Side-chain recognition at the surface of Immunity protein 53

The target is Immunity protein 53 from Streptosporangiales, and the sequence used here may be one domain of the protein. Its partner is a 68-residue minibinder that approaches it with two helices.

Target sequence: MAHDLRGPVIRQLAESGGPFHHWRGDDEDGGIWLFETVEGEGEHWAVRQIEIDPARVPHRYWWRHLEDRRGFLTDQAVEIWSLTQISAEAFEAVWRSQD

Starting binder: GRVRLSRETLKALLYDVRQAAVAYGRRVEESGGRDEEARRMLALYEALVEIVKEALFERRREYERRKA

The site on the target combines an acidic stretch, D26 to D29, the aromatic strand residues W33 and F35, and loop residues from E67 to L83, including R69 and F72. Initially the binder's first helix lies along target E67 to F72, while its second runs past F72 toward the acidic stretch. Every structure and binding outcome here is computed, and nothing has been measured.

Each mutant is made from, and compared with, the working design, meaning the best so far. All changes are in the binder.

1. R7K/E8K alters the first helix, where R7 forms salt bridges with target D27, D29 and E51, and E8 only grazes target R69. The modelled interaction gets stronger, and this becomes the working design. K7 keeps just the bridge to D27, K8 remains peripheral, and binder Y63 and R66 lose contacts with the acidic stretch. The contacts do not explain the gain, although added positive charge may suit this acidic surface.

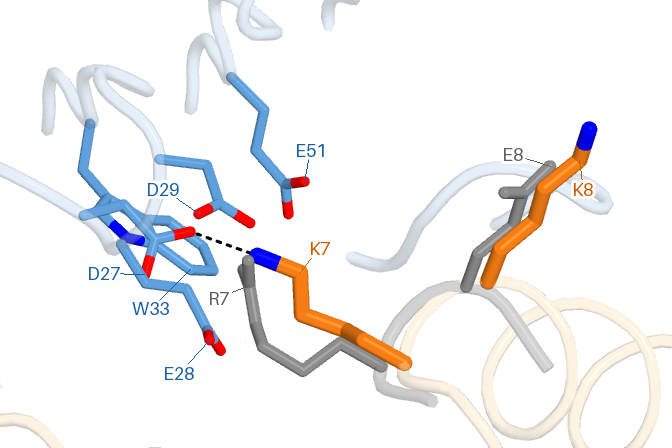
R7K/E8K near target D27, E28, D29 and E51, with old side chains gray, new ones orange and target residues blue. These views use one predicted model apiece and draw its polar contacts as dashes; a bond that most other predictions lack is treated as absent in the text.

2. K7H/R18Y replaces the lysine paired with target D27 and an arginine that bridges to target E67 but lies near the like-charged target R6. Predicted affinity increases, and both changes are kept. In a shifted pose, H7 packs along target D27 to D29 and hydrogen-bonds to D29. Y18 rests against target M1 and E67 to R69, bonding to the E67 backbone. Neutral rings that combine packing with hydrogen bonding may fit these loops better than flexible cations.

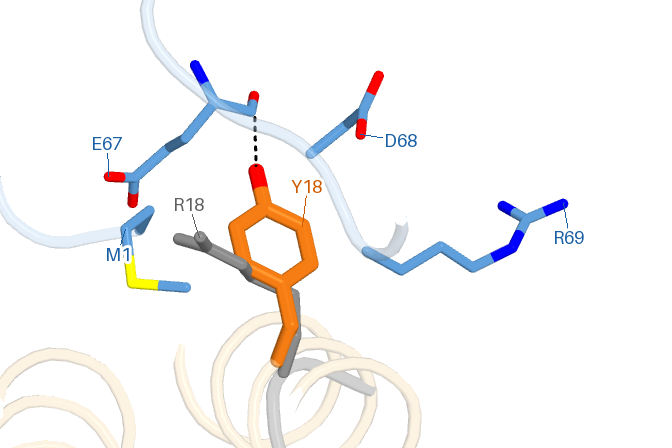
R18Y with target M1, E67, D68 and R69, the old binder overlaid on the new pose.

3. Y18R/F57R puts arginine in place of Y18, on the target's E67 loop, and of F57, which packs in the second helix against target W33, F35, T74 and Q76. The pair is predicted to be severely damaging and is dropped. No reliable pose emerges, so the cause is uncertain, but both helices give up an aromatic contact surface.

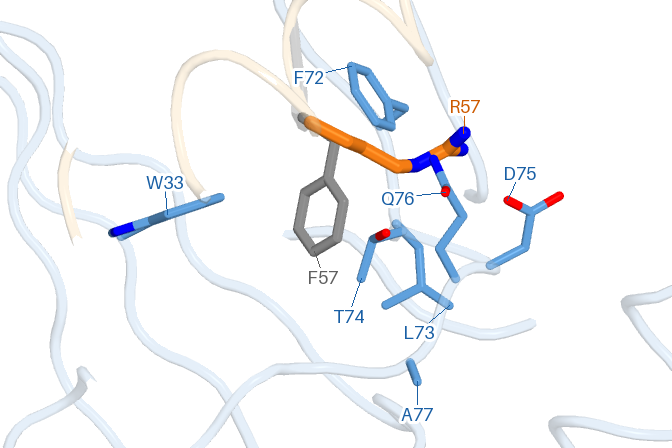
F57R near target W33, F72, T74 and Q76, overlaid on the earlier pose.

4. In K11N/E50M/R60A, the outgoing K11 bonds to the backbone of target R70, and E50 sits near the acidic target E67 and D75. R60 lies against target W33 and pairs with target E51. Predicted affinity decreases sharply, and the working design stands. The complex cannot be modelled with confidence. Shortening two long basic side chains may cost more than removing the repulsion at E50 returns.

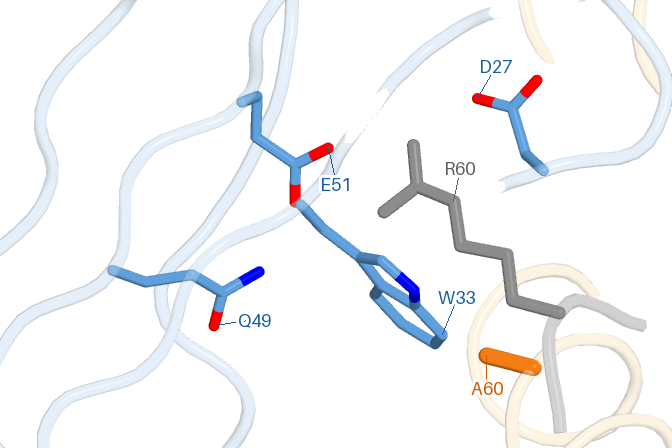
R60A near target D27, W33 and E51, overlaid on the earlier pose.

5. H7A/Y18R removes the histidine on target D27 to D29 and the tyrosine on target E67 to R69. The modelled interaction gets much weaker, so neither change is kept. A7 makes no lasting contact, and R18 regains its bridge to target E67 along with its proximity to target R6. The pose shifts and recovers contacts seen in the starting design, suggesting that one or both rings hold the first helix in its newer position.

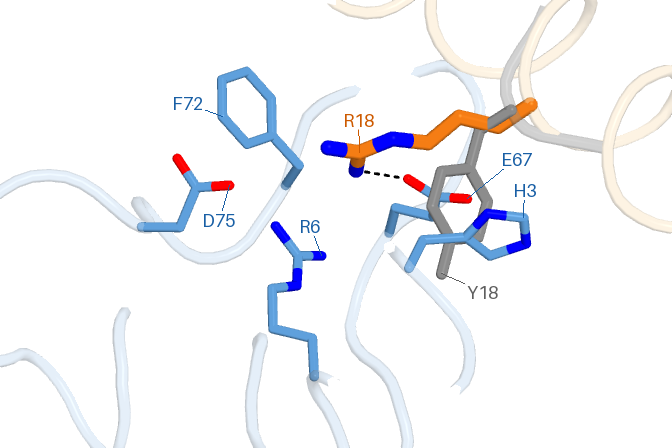
Y18R with target H3, R6, E67 and F72, the old binder overlaid on the new pose.

6. H7A/E64R combines the same histidine truncation with a charge reversal at E64, which touches target G25 and L83 and bonds to the backbone of target D26, close to its negative charge. This is predicted to impair binding greatly and is set aside. A7 touches only target E28, and R64 lies on target W33. Binder K11 and R60 gain salt bridges to the acidic stretch, but these apparently cannot offset the lost packing and hydrogen bonds.

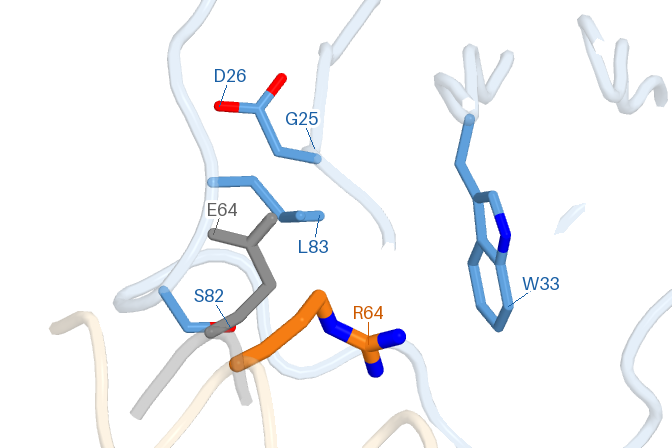
E64R with target G25, D26, W33 and L83.

7. E54V/Y63R changes a glutamate that scarcely reaches target Q76 and a tyrosine lying across target D26 to E28. Predicted affinity decreases, and the mutant is discarded. V54 stays marginal, while R63 packs on target D27 and E28 and bonds to the D26 backbone without forming a salt bridge. A ring may serve this acidic stretch better than a charge, though the valine could also contribute.

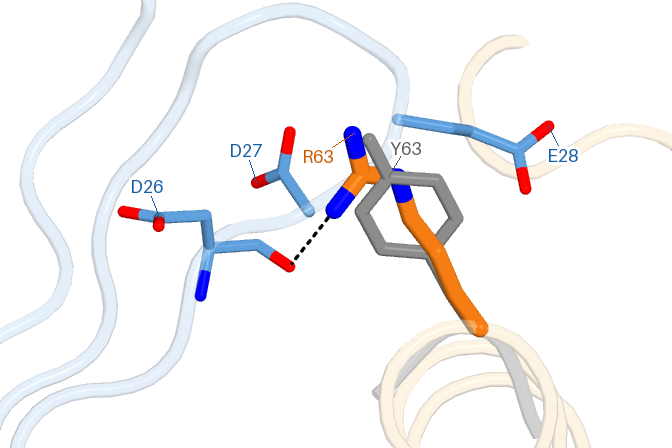
Y63R with target D26, D27 and E28.

8. Q19D/K53W/F57L affects Q19, which touches target R69; K53, which pairs with target E67 and packs on target F72, near target R6; and F57, beside target W33 and F35. The combination is predicted to be highly damaging and goes no further. Without a dependable pose the cause is unclear, but tryptophan cannot supply the lysine's salt bridge, and leucine offers less surface than phenylalanine.

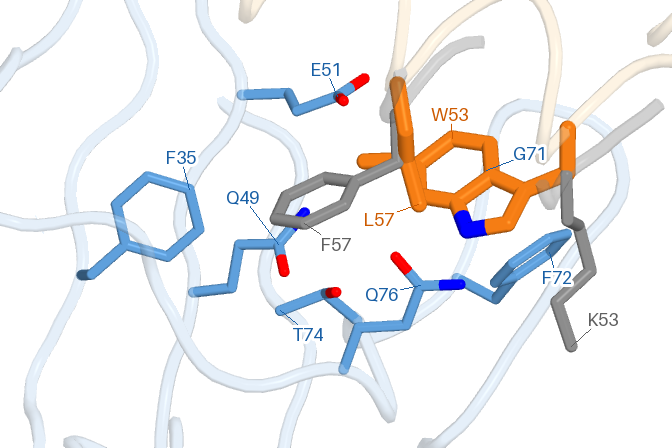
F57L and K53W near target F35, E51, F72 and Q76.

9. Y18K/A68L exchanges the tyrosine on the target's E67 loop and the terminal alanine, which touches target W81 and S82. The modelled interaction gets far weaker, and Y18 and A68 stay. The binder has no well-defined placement. Loss of the ring is a plausible cause, although the larger terminal residue may also interfere.

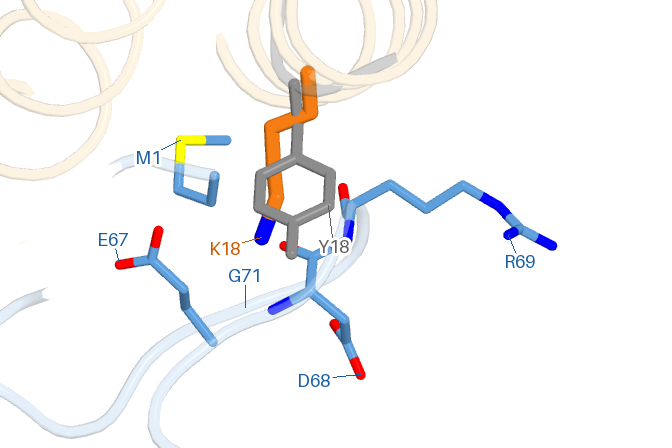
Y18K near target M1 and E67 to R69, overlaid on the earlier pose.

10. E54N/E64H neutralizes two glutamates, one at the fringe of target Q76 and one beside target G25, D26 and L83. The changes are predicted to be tolerated, with no clear gain, and are not adopted. H64 preserves the bond to the D26 backbone and adds packing on target W33, while binder F57 loses its contact with W33. Neither negative charge appears essential.

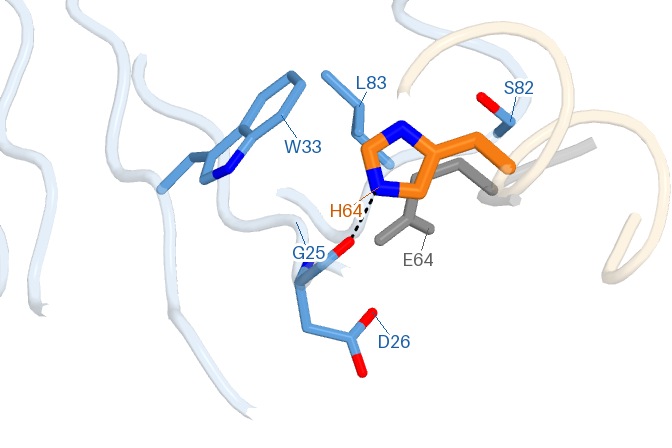
E64H with target G25, D26, W33 and L83.

11. R60D/R65K alters two arginines of the second helix: R60, on target W33 and E51, and R65, which pairs with target E79 and touches target W81. Predicted affinity decreases steeply, leaving the working design as it is. No trustworthy pose is found. The reversal at position 60 is the likelier cause, since it would put a short acid near E51, whereas K65 conserves its charge.

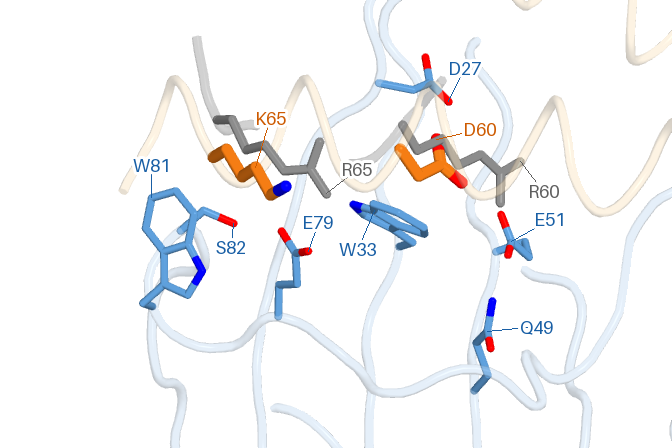
R60D/R65K near target W33, E51, E79 and W81, overlaid on the earlier pose.

12. H7Y/F57W enlarges the ring on target D27 to D29 and the ring beside target W33, F35, T74 and Q76. The modelled interaction is essentially unchanged, and the working design is retained. Both new rings pack against the same partners as before, although Y7 lacks the hydrogen bond to D29. Ring packing may therefore matter more at position 7 than that particular bond.

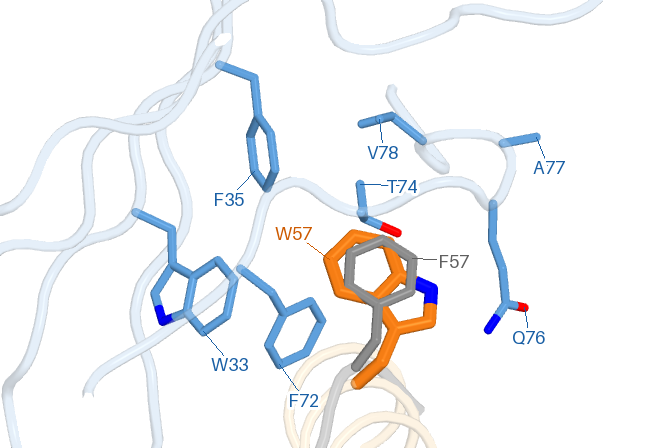
F57W with target W33, F35, T74 and Q76.

13. E54I/R59H/E64L replaces the marginal E54, the R59 that forms a salt bridge with target E28, and the E64 near target D26. The set is predicted to improve binding greatly and becomes the working design. I54 has no persistent target contact, and H59 packs against E28 and hydrogen-bonds to it. L64 settles against target W33, E79 and L83, with a backbone hydrogen bond to target S82. Binder R60 gains contacts with target F35 and T74, while binder F57 withdraws from W33 and T74. Nonpolar packing in place of charge repulsion at position 64 is a likely contributor, but no change is tested alone.

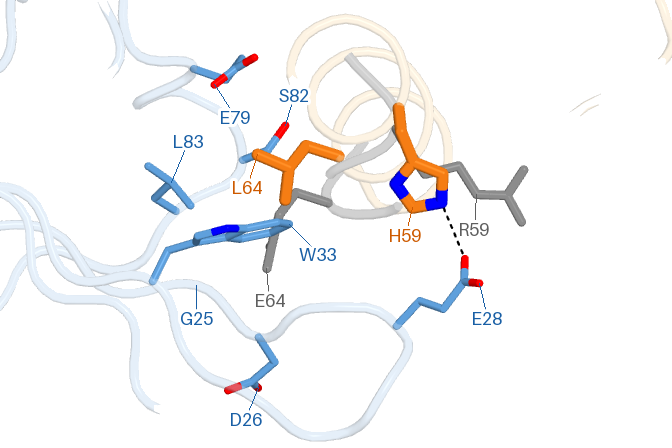
E64L and R59H with target E28, W33, E79, S82 and L83.

14. E46K/L64Y changes a glutamate touching target M1 and the leucine on target W33, E79 and L83. The modelled interaction gets considerably weaker, so E46 and L64 remain. K46 makes no stable contact. Y64 lies toward target G25 and D26, keeping L83 but leaving W33, and binder R60 loses its bonds to target T74 and E79. Tyrosine may be too large for the leucine's niche, though the lost M1 contact could matter too.

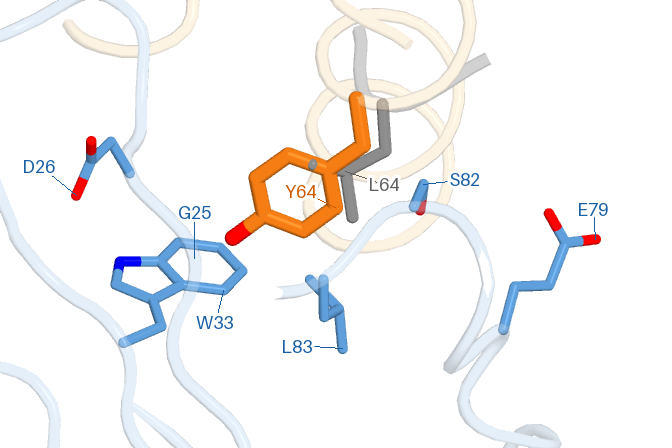
L64Y with target G25, D26, W33 and L83.

15. Y18N/A21G/E50T shrinks the tyrosine on the target's E67 loop, an alanine with no regular target contact, and the glutamate near target E67. All three together are predicted to impair binding severely and are not carried forward. The pose is unresolved. Asparagine cannot match the ring's surface, and glycine may loosen the first helix.

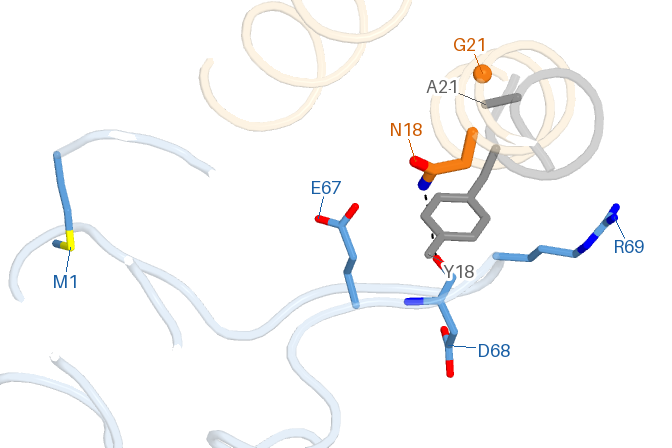
Y18N and A21G near target M1 and E67 to R69.

16. E50L/K53Q removes opposite charges near target E67, where E50 faces a like charge and K53 forms a salt bridge while packing on target F72. Predicted affinity decreases substantially, and the pair is abandoned. No convincing complex is obtained. The K53 bridge may be important, or E50 may help position the lysine from one helical turn away.

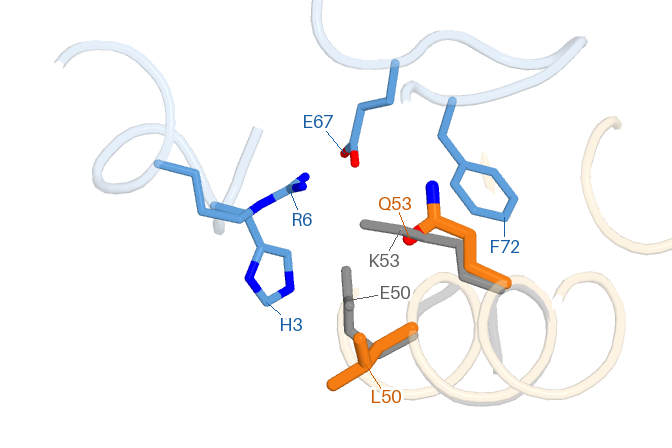
K53Q and E50L near target R6, E67 and F72, overlaid on the earlier pose.

17. Y18R/F57R/L64R places arginine where Y18 meets the target's E67 loop, F57 touches target Q76, and L64 covers target W33 and L83. The result is predicted to be strongly damaging, and the working design holds. R18 and R57 form salt bridges with target E67 and D75, respectively, but R64 only brushes its surroundings and binder L14 loses contact with target R69 and G71. The new ion pairs seem a poor exchange for close packing.

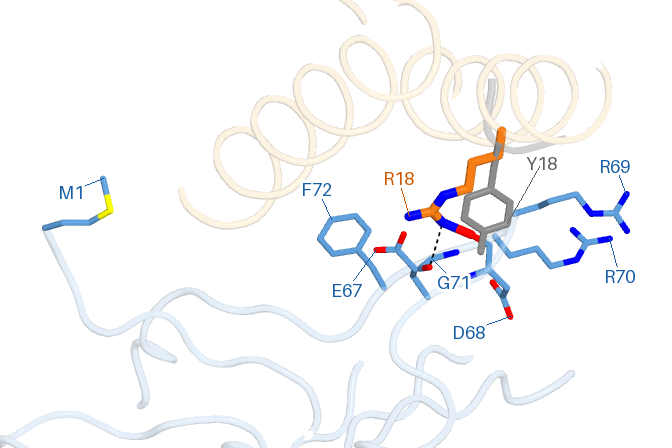
Y18R with target M1, E67, D68, R69 and G71.

The best design overall is mutant 13, which differs from the start by R7H/E8K/R18Y/E54I/R59H/E64L. Its interface is modelled with confidence, and its predicted binding is far stronger than that of the starting design.

Final binder: GRVRLSHKTLKALLYDVYQAAVAYGRRVEESGGRDEEARRMLALYEALVEIVKIALFEHRREYLRRKA

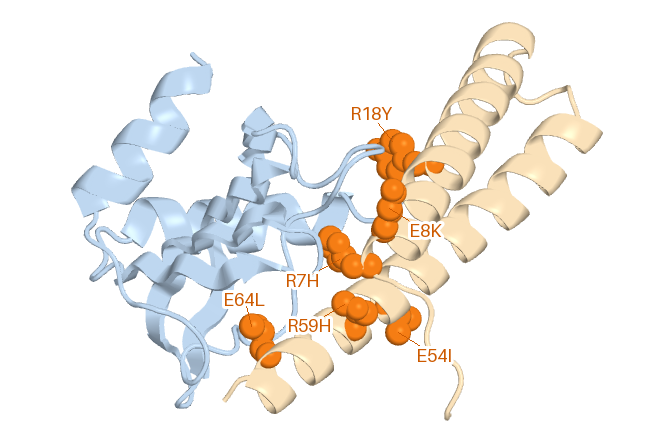
The final complex, with the target pale blue, the binder pale orange and side chains that differ from the start as orange spheres.

Because every mutant combines changes, preferences at single positions remain inferences. On the binder's first helix, the predictions favor a ring at position 7, histidine or tyrosine, against target D27 to D29, and tyrosine at 18 against target E67 to R69. Between them, binder K11 pairs with target E51, while binder L14 and Y15 cover the loop from target R69 to F72.

On the second helix, they favor lysine at 53 for target E67 and F72, an aromatic residue at 57 near target Q76, and arginine at 60 for target W33, T74 and E79. Binder H59 and Y63 lie against the acidic stretch, and leucine at 64 suits the patch formed by target W33 and L83. Position 54 contributes little direct contact.

The predictions disfavor combinations that truncate position 7, replace Y18 with a basic or small residue, remove K53 or R60, or put arginine or tyrosine at 64. Removing E50 never helps in the combinations tried, despite its like-charged neighbor. Acidic as this site is, the models generally prefer well-packed rings and a few well-placed basic residues to additional arginines.